# Side-chain chemistry at a nanobody interface with a DUF1476 protein

A binder for this site had to cover an exposed patch of hydrophobic helix while accommodating the acidic and basic side chains around it. The target was a DUF1476 domain-containing protein, or possibly one domain of it, from an unclassified Bradyrhizobium, and the binder was a nanobody. All structures and outcomes described here were predicted by computation, and none came from experiment.

Target sequence: MTTFDKREEAFEKKFALEADLKFKAEARGNRLFALWAAEQLGLTGDAAVAYAKEQLAAVFAEGGETAVIRKITGDFAAKGLNFTPDNIRIRWREFFAEALAQLKTGG

Starting nanobody: QVQLQESGGGLVEAGGSLRLSCLGSGLTISEFVMGWFRQAPGKEREFVASISANGGTTNYADSVKGRFTISRDNAKNTVYLQMSSLKPEDTAVYYCAGLNFDEDLVWGQGTQVTVSS

The predicted pose of the binder on its target:
């Protein structure tokens, strides 16, 4: 095993760890964001959890953030809530940033 | 300890078909969003397909739409990737992954798919 082989192996492990961190941060952020959205829609208990679980499928998919924001924007508009797509996107980014910070500190 | 086990990989000629399976082993997948990812040597792991826990929502990477189909059989604790019209660029190690609402993230160990021209 050469120095180049060991460096390539370390590089592959770093990419795998970063991918795990990304998905976990998106899952946590998505959960917090979706539960917040459910609250704005007046959902409680099992209904709030079910609503939030529906949003989880997007976490694996490329472009999933955009799809979730569009869905929630439509749900809010249907309830007459005064949230713009930009307001909702800002909320998502705040939840994602918090989730990422927590995971990087072990928390 | 392995919680997801991929199988069904192998060597196949371009234009051919292959069906991958991912069995939950010591893990019940019924509450998990399940996905398939792939990684060619020297490349980043990339998304291929995903399916919601109840099977009602599927997503596909643009590069595989119309050629690959993800499905699940929760009674058999298994998720599948049916691959057709295979191309040499589909050659990769394919990984199964699961993610639940509690943020449990699980990866399989991978199965090699090699598409020859």
């Amino acid at each position: 095993m050469t120095t180049f082989d060991k460096r390539e192996e370390a590089f592959e492990k770093k990419f795998a760890l970063e991918a795990d961190l990304k998905f976990k941060a998106e899952a946590r952020g998505n959960r917090l964001f979706a539960l917040w959205a459910a609250e704005q829609l007046g959902l409680t208990g099992d209904a709030a959890v079910a609503y939030a679980k529906e949003q989880l499928a997007a976490v694996f998919a490329e472009g999933g953030e955009t799809a979730v924001i569009r869905k929630i924007t439509g749900d809010f508009a249907a309830k007459g809530l005064n949230f713009t797509p930009d307001n909702i996107r800002i909320r998502w980014r705040e939840f994602f940033a918090e989730a990422l910070a927590q995971l990087k500190t072990g928390g | 300890q392995v919680q997801l086990q991929e199988s069904g990989g192998g060597l196949v000629e371009a234009g051919g078909s292959l069906r991958l399976s991912c069995l939950g082993s010591g893990l019940t997948i019924s509450e998990f969003v399940m996905g398939w990812f792939r990684q060619a040597p020297g490349k980043e792991r990339e998304f291929v397909a995903s399916i919601s826990a109840n099977g009602g929502t599927t997503n596909y990477a643009d590069s595989v739409k119309g050629r690959f189909t993800i499905s699940r059989d929760n009674a058999k604790n298994t998720v599948y990737l049916q691959m057709s019209s295979l191309k040499p660029e589909d050659t990769a190690v394919y990984y199964c992954a699961g993610l639940n609402f509690d943020e449990d993230l699980v990866w399989g160990q991978g199965t090699q798919v090699t598409v020859s021209s």

Both chains are numbered sequentially, without an antibody numbering scheme. Substitutions always refer to the nanobody, and each step was compared with the parent sequence, meaning the best design up to that point.

In the starting model, target F60 was surrounded by nanobody V33, F37, F47, S50, A97, L99 and L105. Along the rim, nanobody E31 formed a salt bridge with target K53, and nanobody E103 did so with target R28 and R31.

## The hydrophobic centre and its flanks

The first step combined I29L and V33A in CDR1. I29 had made no steady contact with the target, while V33 had rested against target L56, A57 and F60. The variant scored level with the parent sequence and was set aside. L29 also stayed clear of the target, and A33 kept target L56 and A57 but lost F60. Nanobody S52 and N54 gained hydrogen bonds to target E54, which may have offset the lost packing.

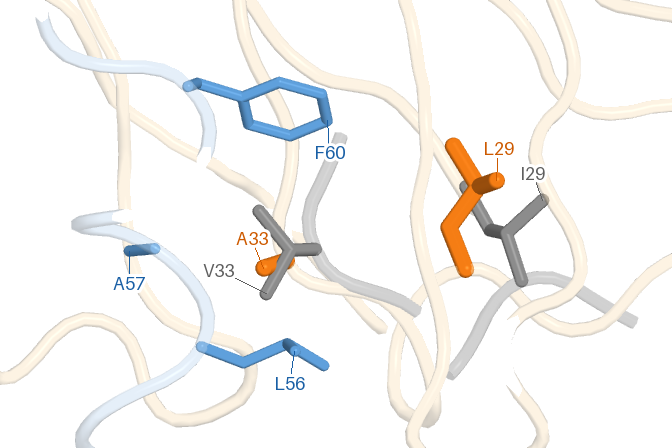
V33A and I29L near target L56, A57 and F60, with old side chains in gray, new ones in orange and target residues in blue. These views use one predicted model apiece and draw its polar contacts as dashes; the discussion ignores those that don't recur across predictions.

Step 2 introduced S50N, T57I and L99R. S50 had lain against target F60, T57 had grazed target A57, and L99 had sat among target A27, L56, V59 and F60. The calculation strongly disfavored the combination and gave no reliable structure of the complex. Placing a charged arginine in such a nonpolar site was the likeliest cause, although the other substitutions could have contributed.

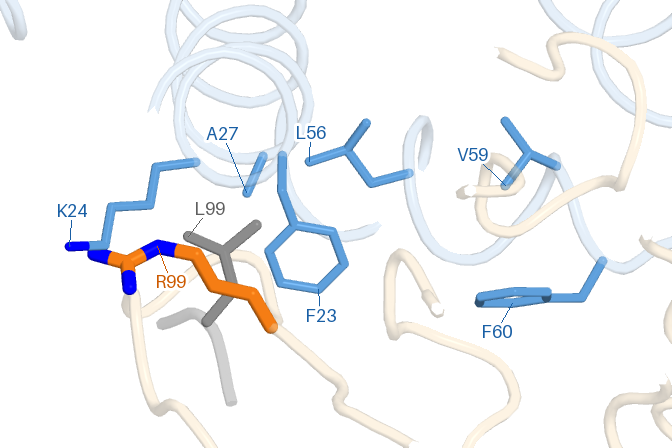
L99R with target F23, K24, A27, L56, V59 and F60.

G98Y, E103Y and L105N followed in step 3, all in CDR3. G98 had only brushed target F60, E103 had paired with target R28 and R31 beside A27, and L105 had contacted target D20, K24 and F60. This variant came out far behind in the prediction, with its placement uncertain. Added bulk, lost salt bridges and a polar replacement for leucine were all plausible liabilities.

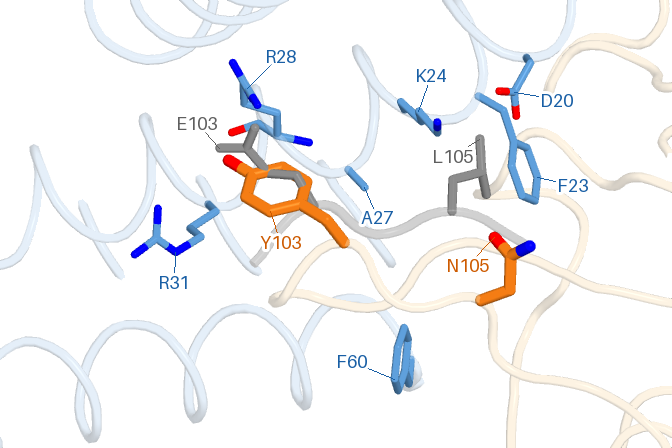
E103Y and L105N with target D20, F23, K24, A27, R28, R31 and F60.

Step 4 joined V33A to E31D and F101Y. V33 and E31 had their starting contacts, and F101 had lain against target R31, L35, A52 and K53, with a backbone hydrogen bond to that arginine. The modelled interaction became stronger, and the variant became the parent sequence. Y101 exchanged target L35 for V49 and lacked the backbone bond in this model, D31 scarcely reached target K53, and A33 again gave up target F60. Tyrosine can suit a partly exposed rim, but these contacts did not explain the gain, and no substitution could be credited alone.

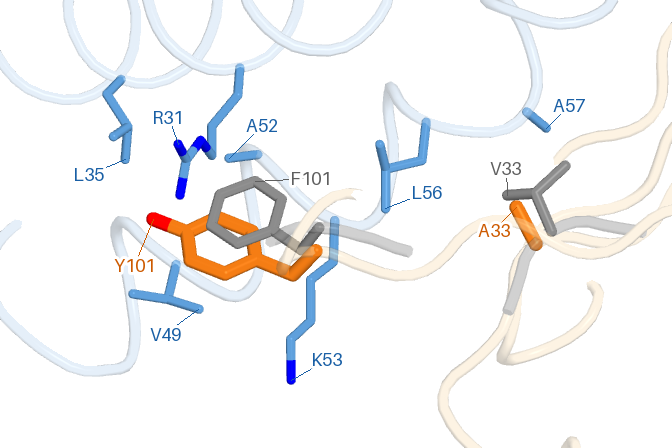
F101Y and V33A with target R31, L35, V49, A52, K53, L56 and A57.

## CDR2 and the neighbouring surface

In step 5, N59G removed a side chain that had leaned on target A61. The score was essentially unchanged, so the asparagine stayed. Glycine made no lasting contact, while nanobody F47 picked up target E62 and nanobody E103 packed against target R31. The asparagine apparently contributed little that could not be made up elsewhere.

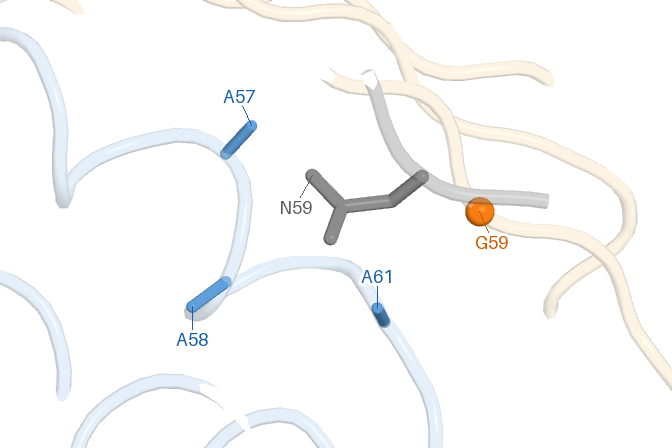
N59G with target A57, A58 and A61.

Step 6 tested G35M, where glycine had been just within reach of target F60. The calculation neither favored nor disfavored it, and it was not kept. Methionine packed against the ring, but nanobody S50 and A97 lost their contacts with it, suggesting an exchange of packing with no net gain. Nanobody N59 also gained a hydrogen bond to the backbone of target A57, and nanobody D62 gained a backbone hydrogen bond to target E62, though their like charges lay close together.

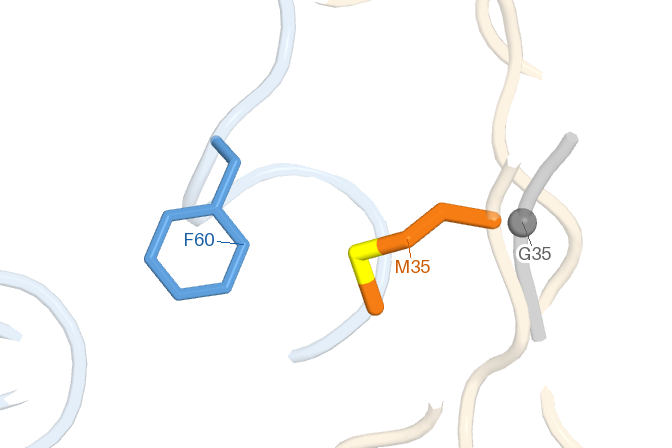
G35M beside target F60.

G56H, in step 7, replaced a glycine that had skimmed target E54. It came out even with the parent sequence, which was retained. The histidine found no stable partner and presumably faced solvent.

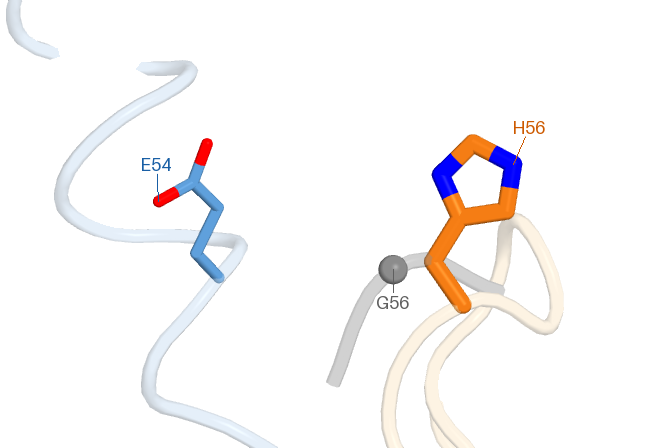
G56H beside target E54.

Step 8 comprised A33L, S52K and L99N. A33 had contacted target L56 and A57, S52 had lightly touched target E54 and A57, and L99 had occupied its hydrophobic site. The variant was far inferior by the score, and the complex could not be modelled with confidence. An amide at position 99 would be poorly compensated for leaving water, and the larger residues at 33 and 52 may have crowded the helix.

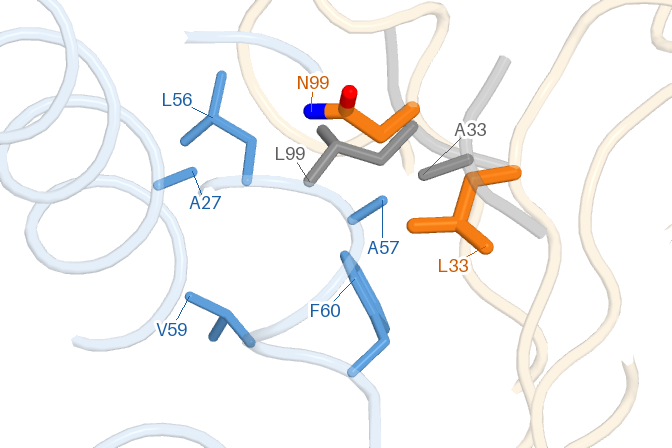
L99N and A33L with target A27, L56, A57, V59 and F60.

Step 9 made the single substitution N54S, at a residue that had hydrogen-bonded to target E54. It scored above the parent sequence and was carried forward. Serine kept the hydrogen bond, so the gain did not come from a new partner. A shorter donor may have let CDR2 settle closer to the carboxylate, consistent with the hydrogen bonds that nanobody S52 and T57 made to it in the new parent sequence.

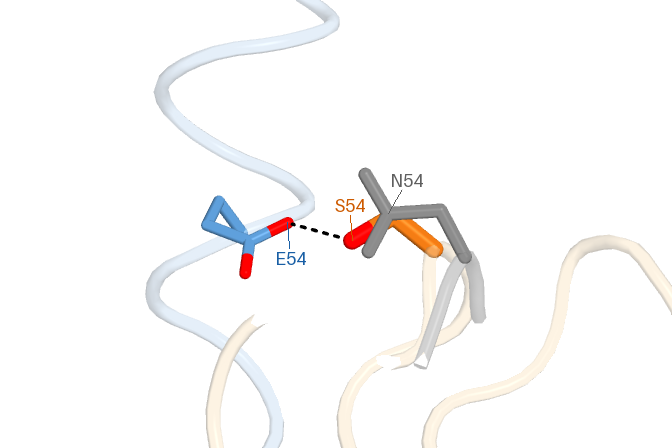
N54S beside target E54.

## CDR3 along the target helices

G56P and Y101R were paired in step 10. G56 had been at the fringe of target E54, and Y101 had covered target R31, V49, A52 and K53. The pair scored far below the parent sequence and yielded no dependable binding geometry. Arginine would have brought a positive charge between target R31 and K53, while proline may have distorted the CDR2 turn.

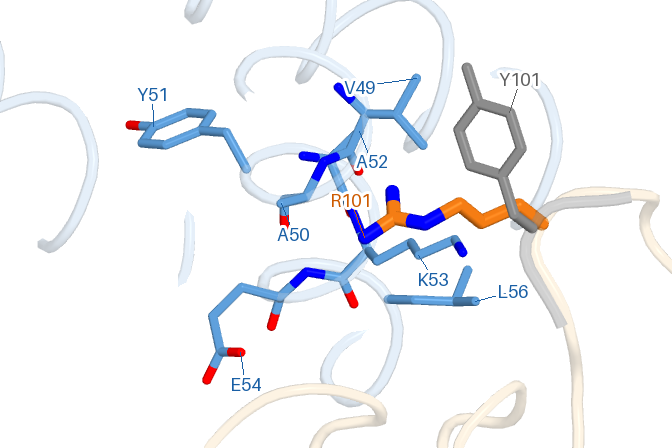
Y101R, with the variant laid onto the earlier design's pose, near target V49, A52, K53 and L56.

Step 11 shortened two side chains through T57A and L99A. T57 had hydrogen-bonded to target E54 through both backbone and side chain, and L99 had contacted target A27, L56, V59 and F60. The modelled interaction weakened. Nanobody A57 hardly touched target E54, A99 reached only target F23 and F60, and nanobody A97 and L105 lost F60. Either the missing hydrogen bonds or the underfilled centre could have accounted for the decline.

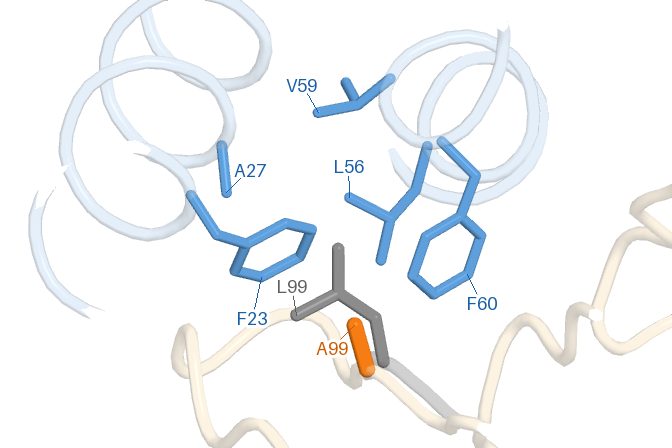
L99A with target F23, A27, L56, V59 and F60.

In step 12, G98L alone altered the glycine at the margin of target F60. The calculation disfavored it heavily and produced no trustworthy complex. Together with the tyrosine of step 3, this suggested that position 98 had no room for a large side chain, or that the loop required a backbone conformation suited to glycine.

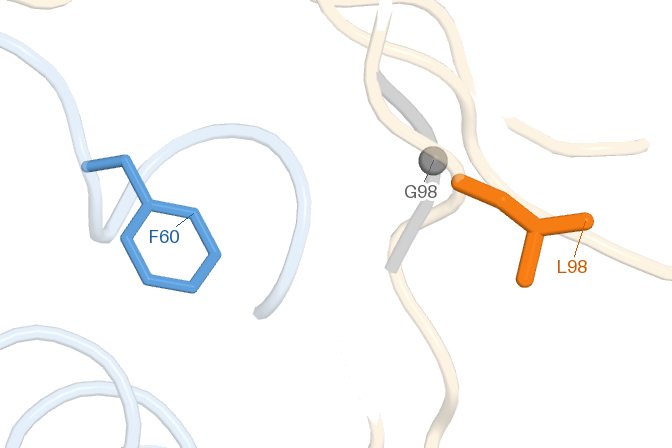
G98L beside target F60.

Step 13 combined N100R and Y101L. N100 had made only glancing contact with target L56, and Y101 had spanned target R31, V49, A52 and K53. The variant fell far behind in the prediction. Yet L101 kept those partners, added target L35 and L56, and made a backbone hydrogen bond to target R31, while nanobody D104 gained salt bridges to target R28 and R31. Elsewhere, nanobody T57 lost a hydrogen bond to target E54, and nanobody S50 and E103 lost packing on target A57 and R28, respectively. R100 grazed target L56 and R31, so charge repulsion was possible, but the contacts did not readily explain so large a loss.

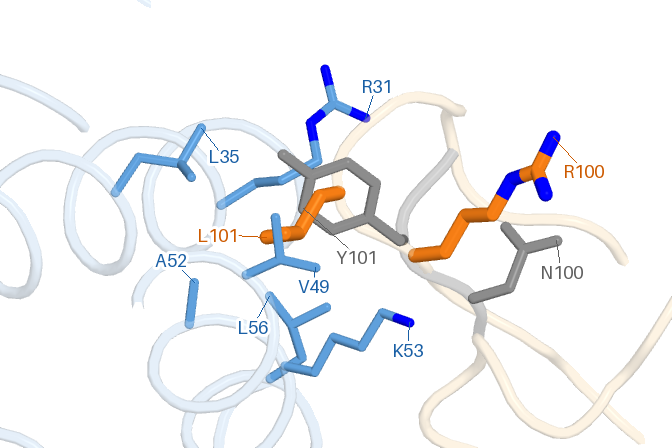
Y101L and N100R with target R31, L35, V49, A52, K53 and L56.

Y101R was tried with S52N in step 14. S52 had packed against and hydrogen-bonded to target E54, and Y101 had the same partners as before. The result was much inferior by the score, with no well-defined placement on the target. Both variants carrying R101 thus fared alike, consistent with repulsion from the basic rim, although neither isolated that substitution.

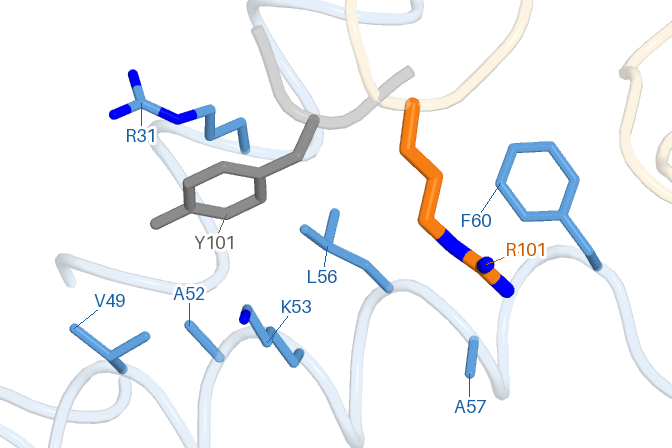
Y101R with target R31, V49, A52, K53, L56, A57 and F60.

## The CDR2 edge and the central patch

Step 15 brought together G56D and N59L. G56 had only a marginal contact with target E54, and N59 had rested on target A61. The calculation favored the pair, which became the parent sequence. Nanobody L59 spread across target A57, A58 and A61, a small nonpolar surface well suited to leucine. D56 placed a negative charge near target E54, which would ordinarily be unfavorable. The leucine was therefore the more plausible source of the gain, though it was not tested alone.

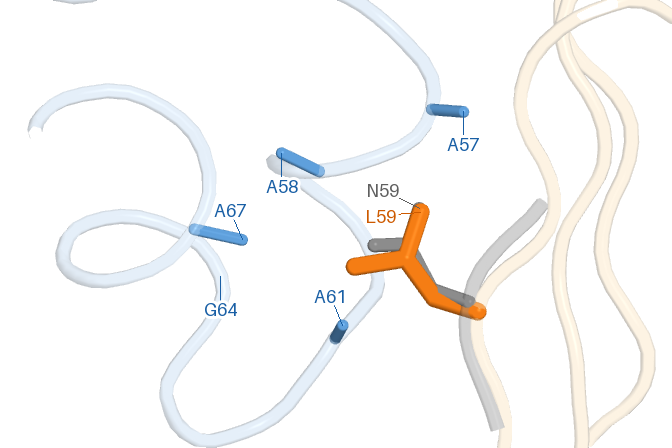
N59L with target A57, A58, A61, G64 and A67.

Step 16 applied G35T, D56Y and L99F. G35 had bordered target F60, D56 had lain near target E54, and L99 had retained its central contacts. The variant scored below the parent sequence. Y56 packed against target E54 and T35 only brushed F60, while F99 kept target A27, L56 and F60 but lost V59. Nanobody F47 and T57 gained packing, but nanobody A33 and L59 lost target A57, and nanobody S50 lost target F60. A rigid ring at the centre may have shifted the binder, although the other substitutions could not be excluded.

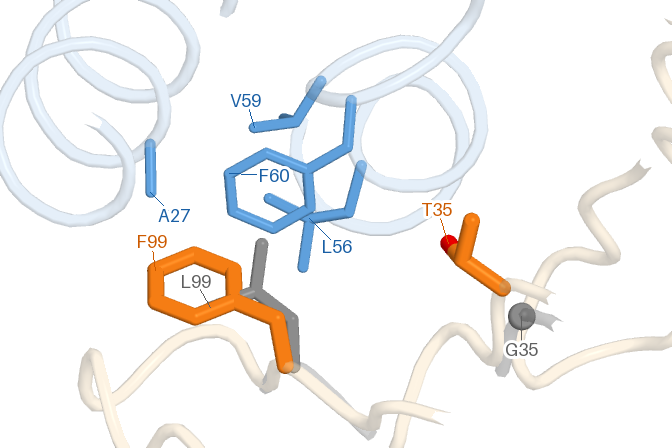
L99F and G35T with target A27, L56, V59 and F60.

## What the target asks of a binder

The best design was that of step 15, carrying E31D, V33A, N54S, G56D, N59L and F101Y. It scored far above the starting nanobody, and its interface was predicted with confidence. In this model, nanobody D31 formed a salt bridge with target K53, and Y101 made a backbone hydrogen bond to target R31.

Final nanobody: QVQLQESGGGLVEAGGSLRLSCLGSGLTISDFAMGWFRQAPGKEREFVASISASGDTTLYADSVKGRFTISRDNAKNTVYLQMSSLKPEDTAVYYCAGLNYDEDLVWGQGTQVTVSS

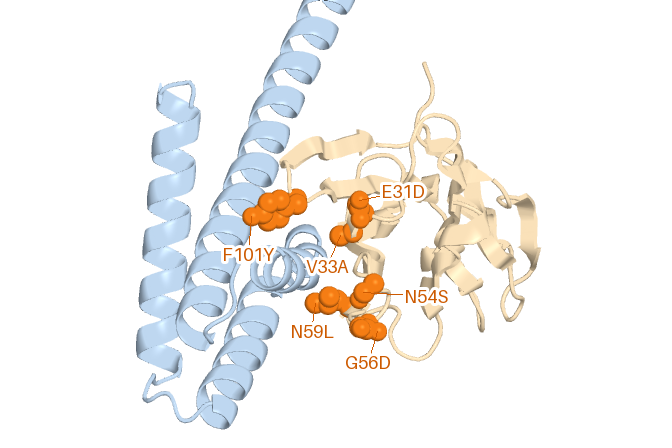
The final complex, with the target in pale blue, the nanobody in pale orange and the side chains that differ from the start as orange spheres.

The predictions favored a close hydrophobic fit around target F60, supplied by nanobody F37, F47, A97 and L99, with S50 alongside and L105 on target F23. Every variant that replaced L99 scored lower, though each carried other substitutions. Alanine sufficed at nanobody position 33, and leucine at 59 suited the alanine-rich surface beside the centre.

At the rim, the favored designs offered small hydroxyl residues at nanobody positions 52, 54 and 57 to target E54. They met target K53, R28 and R31 with acidic side chains at nanobody positions 31 and 103, and kept an aromatic residue at 101. The calculations argued against bulk at nanobody position 98 and, less directly, against charged or polar residues at 99 and arginine at 100 or 101, next to the target's own positive charges.